# Side-chain substitutions in a minibinder against septicolysin

The site on septicolysin considered here posed a problem of mixed chemistry. Its largely helical surface placed leucines and a tryptophan among glutamines, arginines and acidic residues, so a binder had to cover nonpolar groups while accommodating polar neighbours that are costly to strip of water.

Target sequence: MKLAEALLLRRDLNNRLFQLRNEISSSVLVQEGDTLDRSITELFKEYDEINQQYSELVVAINRKNATASLADSALLLMEALEQREQLRRKHALLTQALDETKAAPRMGRNEIRLVRTIDTKTLTEQLNATAKQLRELDGKIQQTNWLVDL

Starting binder sequence: SKFEEAAAEVLRAGRREYRRLRRAGRATFKATAPLVAATLVRGGRLQRKATGKLLTSDQLDEMSYMFMEAIRQ

The predicted pose of the binder on its target:
């Protein structure tokens, strides 16, 4: 399967584990006279099987991320994924900073006016540049995920 | 939702570019992977313009899968 397909399967297995956990939690006690659609033993068995499949898939994906290169680049996929996270952190910082500068001017502590130390135009330009870099890197990561076999 | 609108735009743009490759006799699976990159750049820009938010990793994985499945169909 393609790495892109493996990533979606990992998500789906994780969702199934969450569903099984909830079903088990609601099935350990029943009202007298009620029956379960599935035995508690069958539920725990399925959980163990899915949990093993999920763990094997997580390991396989992590190994592939450490050895495959980003399309048309010497950069490892794991390095590209971390660069994406770095850009996401910067984008989040710039978004928060811009939101703080957009607040209506107000009196700070002891009736002293608040002043900006950076203008909103500068923050907006940096935010847009960071967002563009993110979109381009995301595109390359997704392209790579469809070219690489798990 | 705004994600669904962005996904629909990705599919429309991708189908146009896929038809162009097909007319040129270049519609292979390997040739479509760079097209994923181009369509996600477009989809991400439209999403951010409409909502102010970036596409999440789950949204990116979902959009690229929807695109590749639509081409296979």

The 73-residue minibinder met this surface with its second and third helices and the loop between them. Each step introduced substitutions into the parent, meaning the best design up to that point. All structures and binding effects were model predictions, and experiments might show otherwise.

## E62I

Glu62, on binder helix 3, formed a salt bridge with the target's Arg11. With isoleucine in its place, predicted binding weakened, and the parent was retained. The variant could not be placed reliably on the target, but losing the charge pair was a plausible cause, since a hydrocarbon cannot balance arginine's charge.

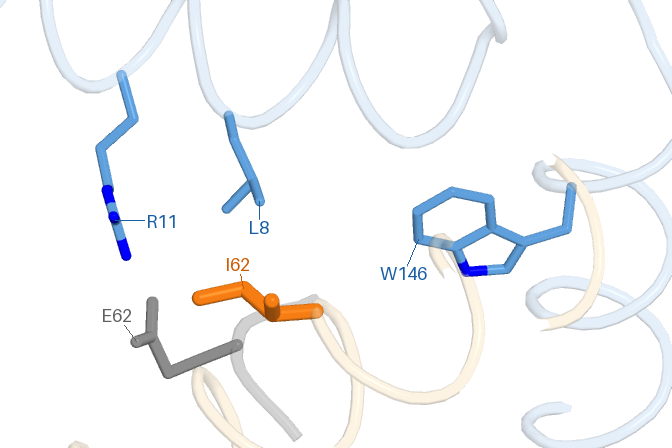
E62I overlaid on the parent's pose, with the old side chain gray, the new one orange, and target residues Leu8, Arg11 and Trp146 blue. In every panel, a dashed line is a polar contact in that particular model; the description keeps to bonds found in a majority of the models.

## A37Q/L40Q

On helix 2, Ala37 lay against the target's Gly139, and Leu40 against its Gln142. Replacing both with glutamine weakened the modelled interaction, and the pair was dropped. No dependable pose emerged. A close approach to glycine may have left little room for glutamine, or the nonpolar surface of Leu40 may have been missed; the two effects were not separated.

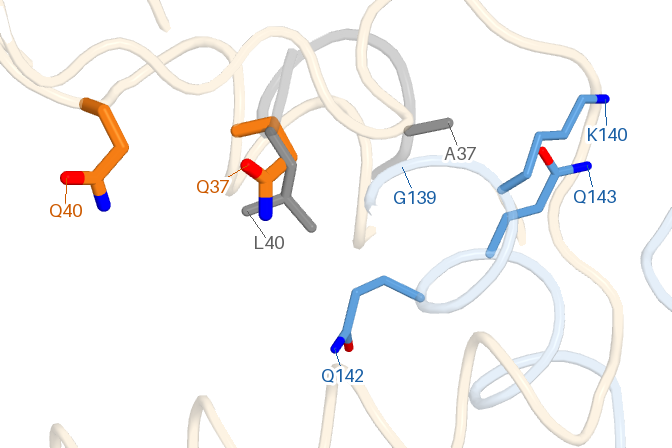
A37Q/L40Q overlaid on the parent's pose beside target Gly139, Lys140, Gln142 and Gln143.

## K30F/D58A

Lys30 on helix 2 only grazed the target's Leu147, as Asp58 on helix 3 did its Arg11. The net result of K30F/D58A was poorer predicted binding, so the parent stood. The variant's placement was uncertain, and such marginal contacts did not explain the decline.

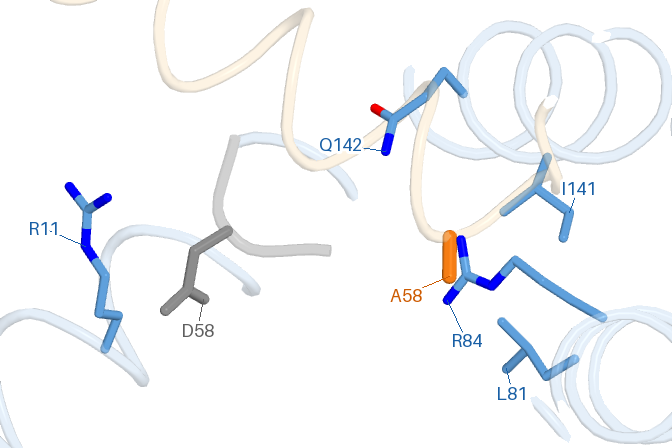
D58A overlaid on the parent's pose, with target residues including Arg11 and Arg84.

## M68W

Met68 on helix 3 rested against the target's Trp146. Once the binder acquired M68W, the complex was expected to be less stable, and methionine was kept. No convincing pose was obtained, though a rigid indole might fit poorly where a flexible chain had adapted to the target's ring.

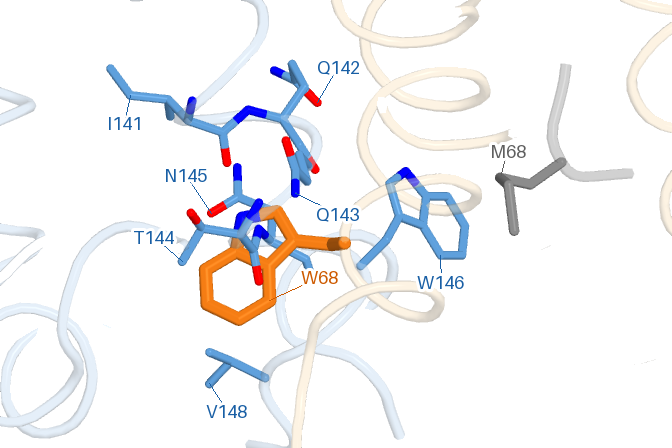
M68W overlaid on the parent's pose near target Asn145, Trp146 and their neighbours.

## R45E

Arg45 on helix 2 lay against another arginine, the target's Arg135. The R45E variant was predicted to bind better and became the parent.

Glu45 still touched Arg135, suggesting relief of the repulsion between like charges. Elsewhere, binder Ala33, Val41 and Tyr65 gained contacts with target Gln143, Arg135 and Glu5, respectively, while binder Arg72 lost its salt bridge to Glu5.

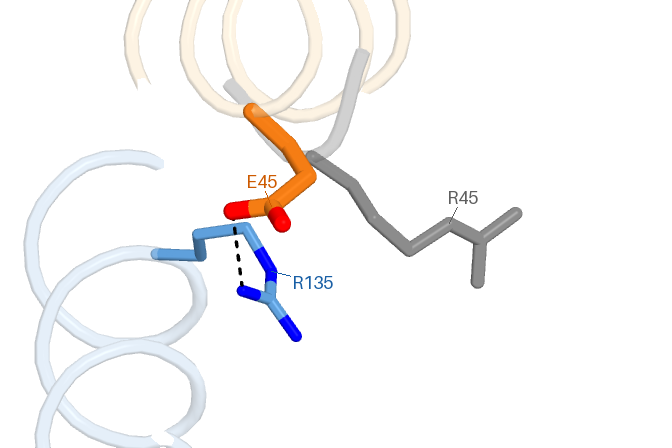
R45E beside target Arg135.

## V36M

In the new parent, Val36 on helix 2 scarcely reached the target's Trp146. With methionine there, the computed interface ranked below the parent's, and the variant was set aside.

Met36 packed against target Gln142 and Trp146, and helix 3 gained some contacts. However, binder Ala33 and Tyr65 lost their recently acquired contacts, and the Leu55 backbone lost a hydrogen bond to target Arg88. The longer side chain may have cost more elsewhere than it returned locally.

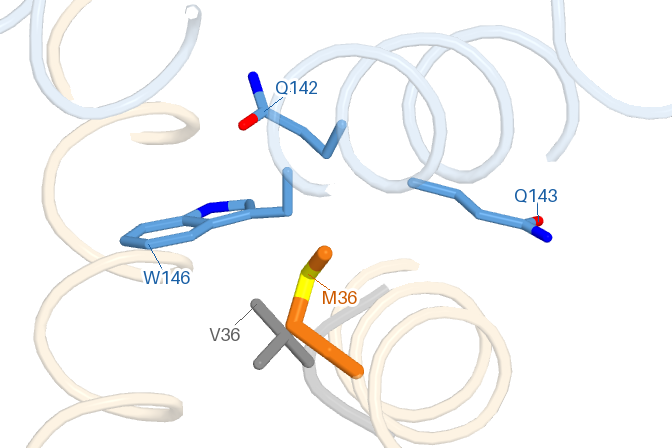
V36M beside target Gln142, Gln143 and Trp146.

## F29W/L54H/L60Y/Y65K

These substitutions spanned the interface. Phe29 on helix 2 touched target Lys2 and Trp146, and Leu54 in the loop touched target His91 and Leu134. On helix 3, Leu60 met the target's Asp138, and Tyr65 its Glu5, Leu8 and Trp146.

With all four replaced, predicted binding weakened greatly, and none was adopted. No reliable pose remained. Changing the size or polarity of several packing residues probably disrupted the fit, but no single substitution could be blamed.

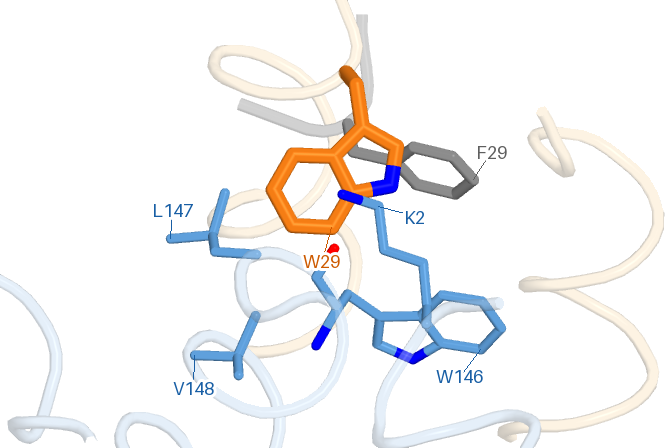
F29W overlaid on the parent's pose near target Lys2, Trp146, Leu147 and Val148.

## A33L

Ala33 on helix 2 contacted the target's Gln143 and Leu147. Enlarging it to leucine left the predicted interaction essentially unchanged, and the parent stayed.

Leu33 kept both contacts and also reached target Trp146, while binder Leu60 and Asp61 gained packing. These gains may have been offset by the loss of the Leu55 backbone hydrogen bond to target Arg88 and the Tyr65 contact with target Glu5.

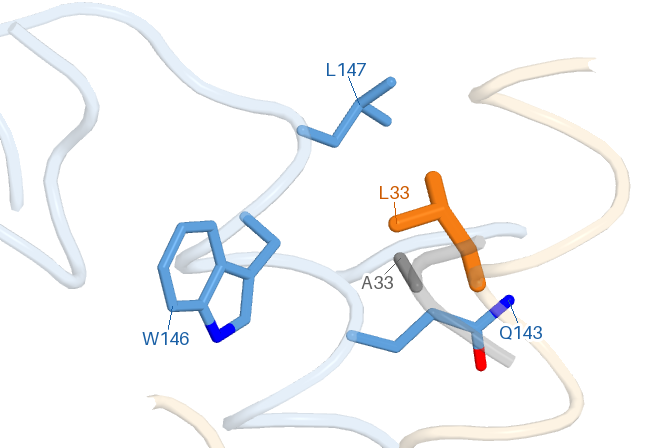
A33L beside target Gln143, Trp146 and Leu147.

## A33L/V36M

This step combined two substitutions a helical turn apart, where Ala33 touched target Gln143 and Leu147 and Val36 brushed target Trp146. The result was greatly improved predicted binding, and the double variant became the parent.

Leu33 covered target Gln143, Trp146 and Leu147, while Met36 covered Gln142, Trp146 and now also Gln143. Because one substitution had been neutral alone and the other unfavorable, the benefit depended on their pairing. The side chains plausibly supported each other in a continuous nonpolar surface, although the modest contact differences from the single variants did not fully explain so large a gain.

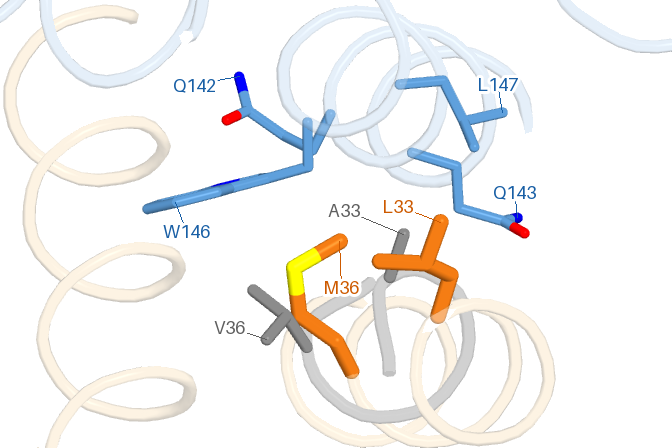
A33L/V36M beside target Gln142, Gln143, Trp146 and Leu147.

## L33V/L54F

Leu33 lay across the target's Gln143, Trp146 and Leu147, and Leu54 against its His91 and Leu134. On acquiring L33V/L54F, the binder was expected to form a far less stable complex, so both leucines were retained.

Val33 kept the same partners and Phe54 added target Ala131, yet binder Phe29, Met36 and Asp58 lost packing against target Trp146, Gln143 and Arg11, respectively. The shorter, β-branched valine could have undermined the pairing with Met36, or the bulky phenylalanine could have shifted the binder.

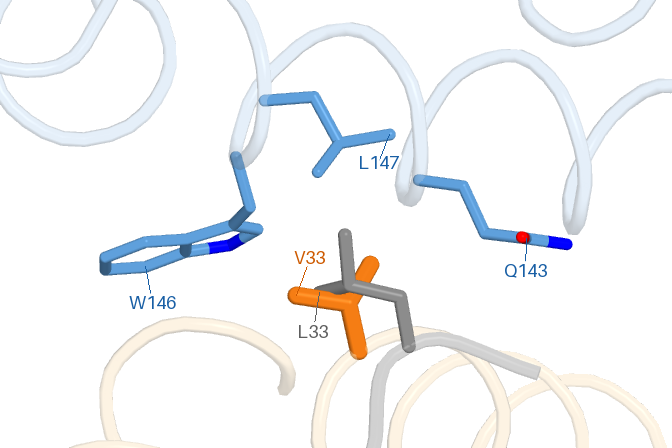
L33V beside target Gln143, Trp146 and Leu147.

## F29E/V41R/S57P/Y65A

On helix 2, Phe29 touched the target's Trp146 and Val41 its Arg135. On helix 3, Ser57 hydrogen-bonded to target Arg84 and Arg88, and Tyr65 rested on target Leu8 and Trp146. The variant carrying all four substitutions was predicted to bind about as well as the parent and was not carried forward.

Glu29 met target Leu147, Arg41 touched target Arg135 and Glu136, and Ala65 only skimmed the tyrosine's former partners. Pro57 lay against Arg84 without serine's hydrogen bonds, but the binder's Leu55 backbone regained its bond to Arg88. Either the aromatic rings were dispensable or gains and losses cancelled.

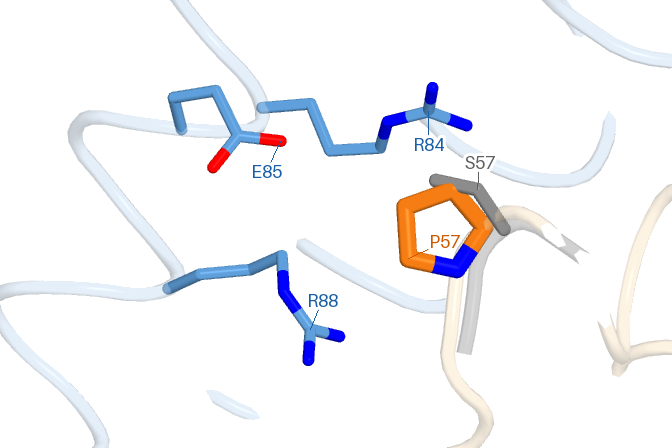
S57P beside target Arg84, Glu85 and Arg88.

## F29E/P34D/R48E/Y65A

Phe29 and Tyr65, both touching target Trp146, were replaced again, now with two other helix 2 residues. Pro34 had grazed target Gln143. Arg48 had hydrogen-bonded to target His91 and Asn128 and touched Ala131, while lying near the like-charged Arg135. The computed interface of this variant ranked above the parent's, and all four substitutions were carried forward.

Glu48 formed a salt bridge with target Arg135, and both Asp34 and the Leu33 backbone hydrogen-bonded to target Gln143. Binder Lys30 gained a salt bridge with target Asp72, while Glu29 and Ala65 touched target Leu147 and Trp146, respectively. As F29E and Y65A had also appeared in the preceding neutral step, P34D and R48E seemed the likelier contributors, although neither was tested alone.

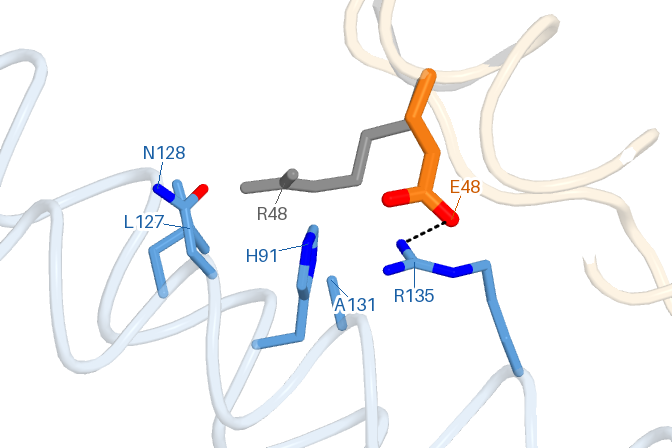
R48E beside target His91, Leu127, Asn128, Ala131 and Arg135.

## D58N

Asp58 made only glancing contact with the target's Arg11. With D58N, predicted binding held steady, and the parent was unchanged. Asn58 was equally peripheral, which suggested that the charge here mattered little.

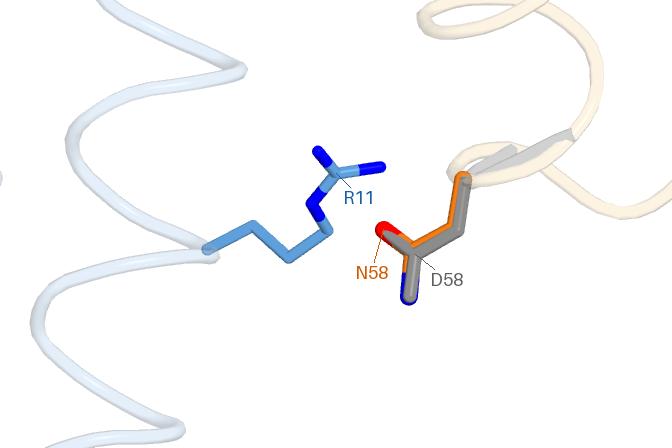
D58N beside target Arg11.

## K30E/V41R/S57P/M68F

In the parent, Lys30 paired with target Asp72 and Ser57 hydrogen-bonded to target Arg88, while Val41 and Met68 lay against target Arg135 and Trp146. Together, the four substitutions severely weakened the modelled interaction and were discarded.

Glu30 had no persistent target contact, and binder Met36 lost its packing on Trp146. Arg41 and Phe68 kept their predecessors' partners, and Pro57 touched target Arg84. Since V41R and S57P had been tolerated in another combination, suspicion fell on the charge reversal near Asp72 or the rigid ring at position 68, without isolating either.

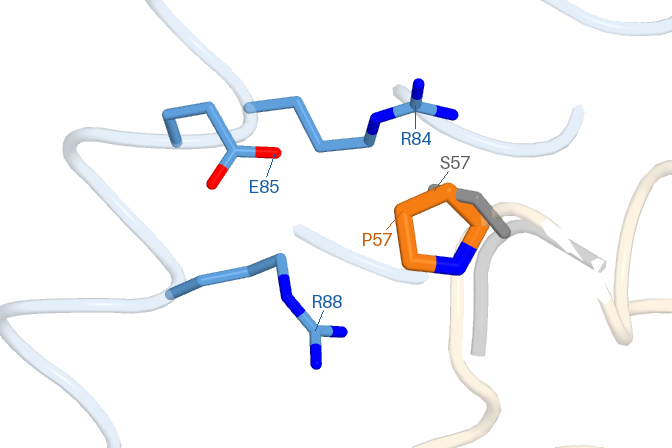
S57P with target Arg84, Glu85 and Arg88.

## S64F

Ser64 on helix 3 nestled against the target's Gln142 and Trp146 and hydrogen-bonded to both. The consequence of S64F was much poorer predicted binding, and serine was kept. The variant had no trustworthy pose; phenylalanine lacked the hydroxyl for those bonds and was probably too large for the space.

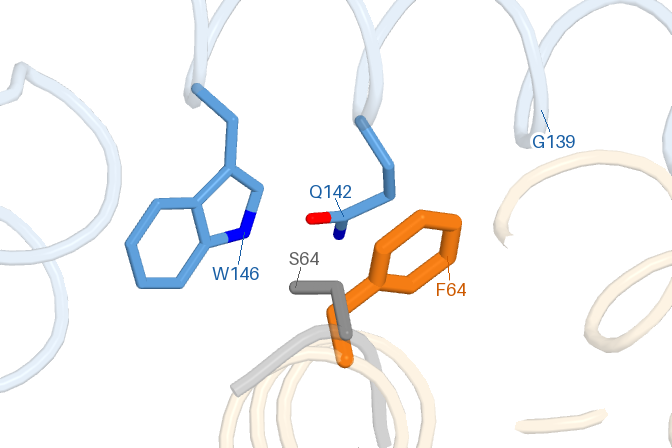
S64F overlaid on the parent's pose near target Gly139, Gln142 and Trp146.

## G44I/L60H

Gly44 on helix 2 lay just within reach of target Arg135, and Leu60 packed against target Asp138 and Gln142. Given G44I/L60H, the complex was expected to be much less stable, and the parent stood.

Ile44 contacted Arg135, and His60 hydrogen-bonded to Asp138 but left Gln142. Binder Ser57 lost its bond to target Arg88, although the Leu55 backbone gained one. Crowding at position 44 or burial of a polar ring at position 60 may have outweighed the new contacts.

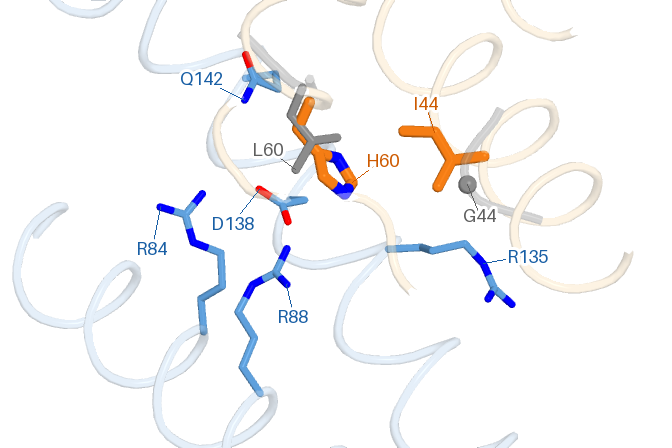
G44I/L60H beside target Arg84, Arg88, Arg135, Asp138 and Gln142.

## E45L

Glu45 rested against the target's Arg135. With leucine there, the computed interface was about equal to the parent's, and glutamate remained. Leu45 made the same contact, implying that R45E had helped mainly by removing arginine's positive charge, with little owed to the added negative one.

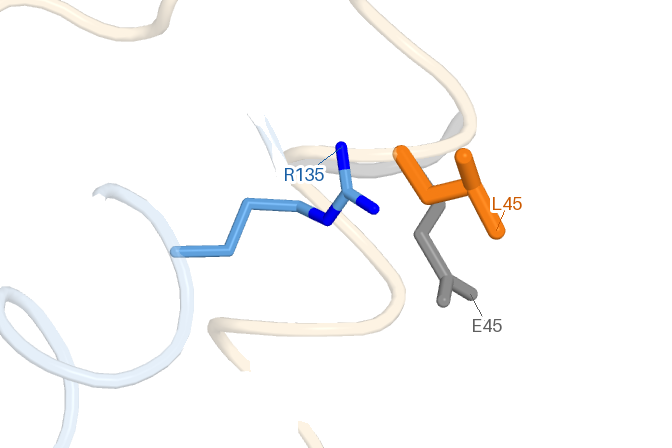
E45L beside target Arg135.

## The resulting design and the preferences of the site

The best design was F29E/A33L/P34D/V36M/R45E/R48E/Y65A, which had a confidently modelled interface and was predicted to bind far better than the starting binder.

Final binder sequence: SKFEEAAAEVLRAGRREYRRLRRAGRATEKATLDLMAATLVRGGELQEKATGKLLTSDQLDEMSAMFMEAIRQ

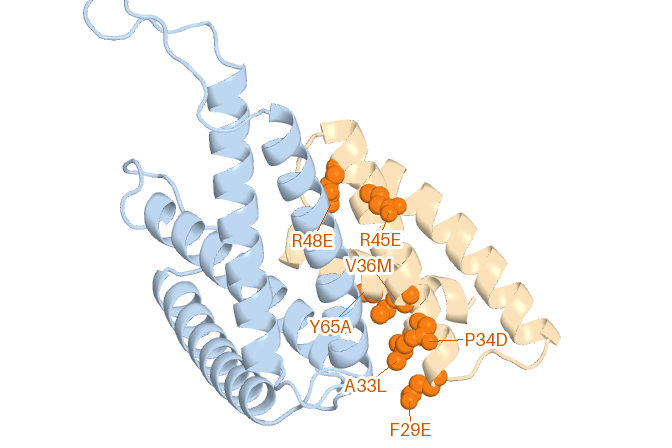
The final complex, with the target pale blue, the binder pale orange and the side chains differing from the start as orange spheres.

The predictions favored aliphatic packing around the target's Gln142, Gln143, Trp146 and Leu147. On the binder, this meant Leu33 and Met36 together, flexible Met68, and a small, hydrogen-bonding Ser64. Ala37, Leu40, Leu54 and Leu60 extended the packing and appeared worth preserving, although they were only changed in combinations.

Around this core, the predictions favored compatible charges. Binder position 45, facing target Arg135, accepted glutamate or leucine, while Glu48 paired with that arginine, Glu62 with target Arg11 and Lys30 with target Asp72. Binder Asp34 and Asp61 supplied hydrogen bonds to the target's glutamines. Position 58 did not need a charge, and the best design had no aromatic ring at 29 or 65. The changes to avoid were arginine at 45, loss of the acid at 62, phenylalanine at 64, tryptophan at 68, and methionine at 36 without leucine at 33.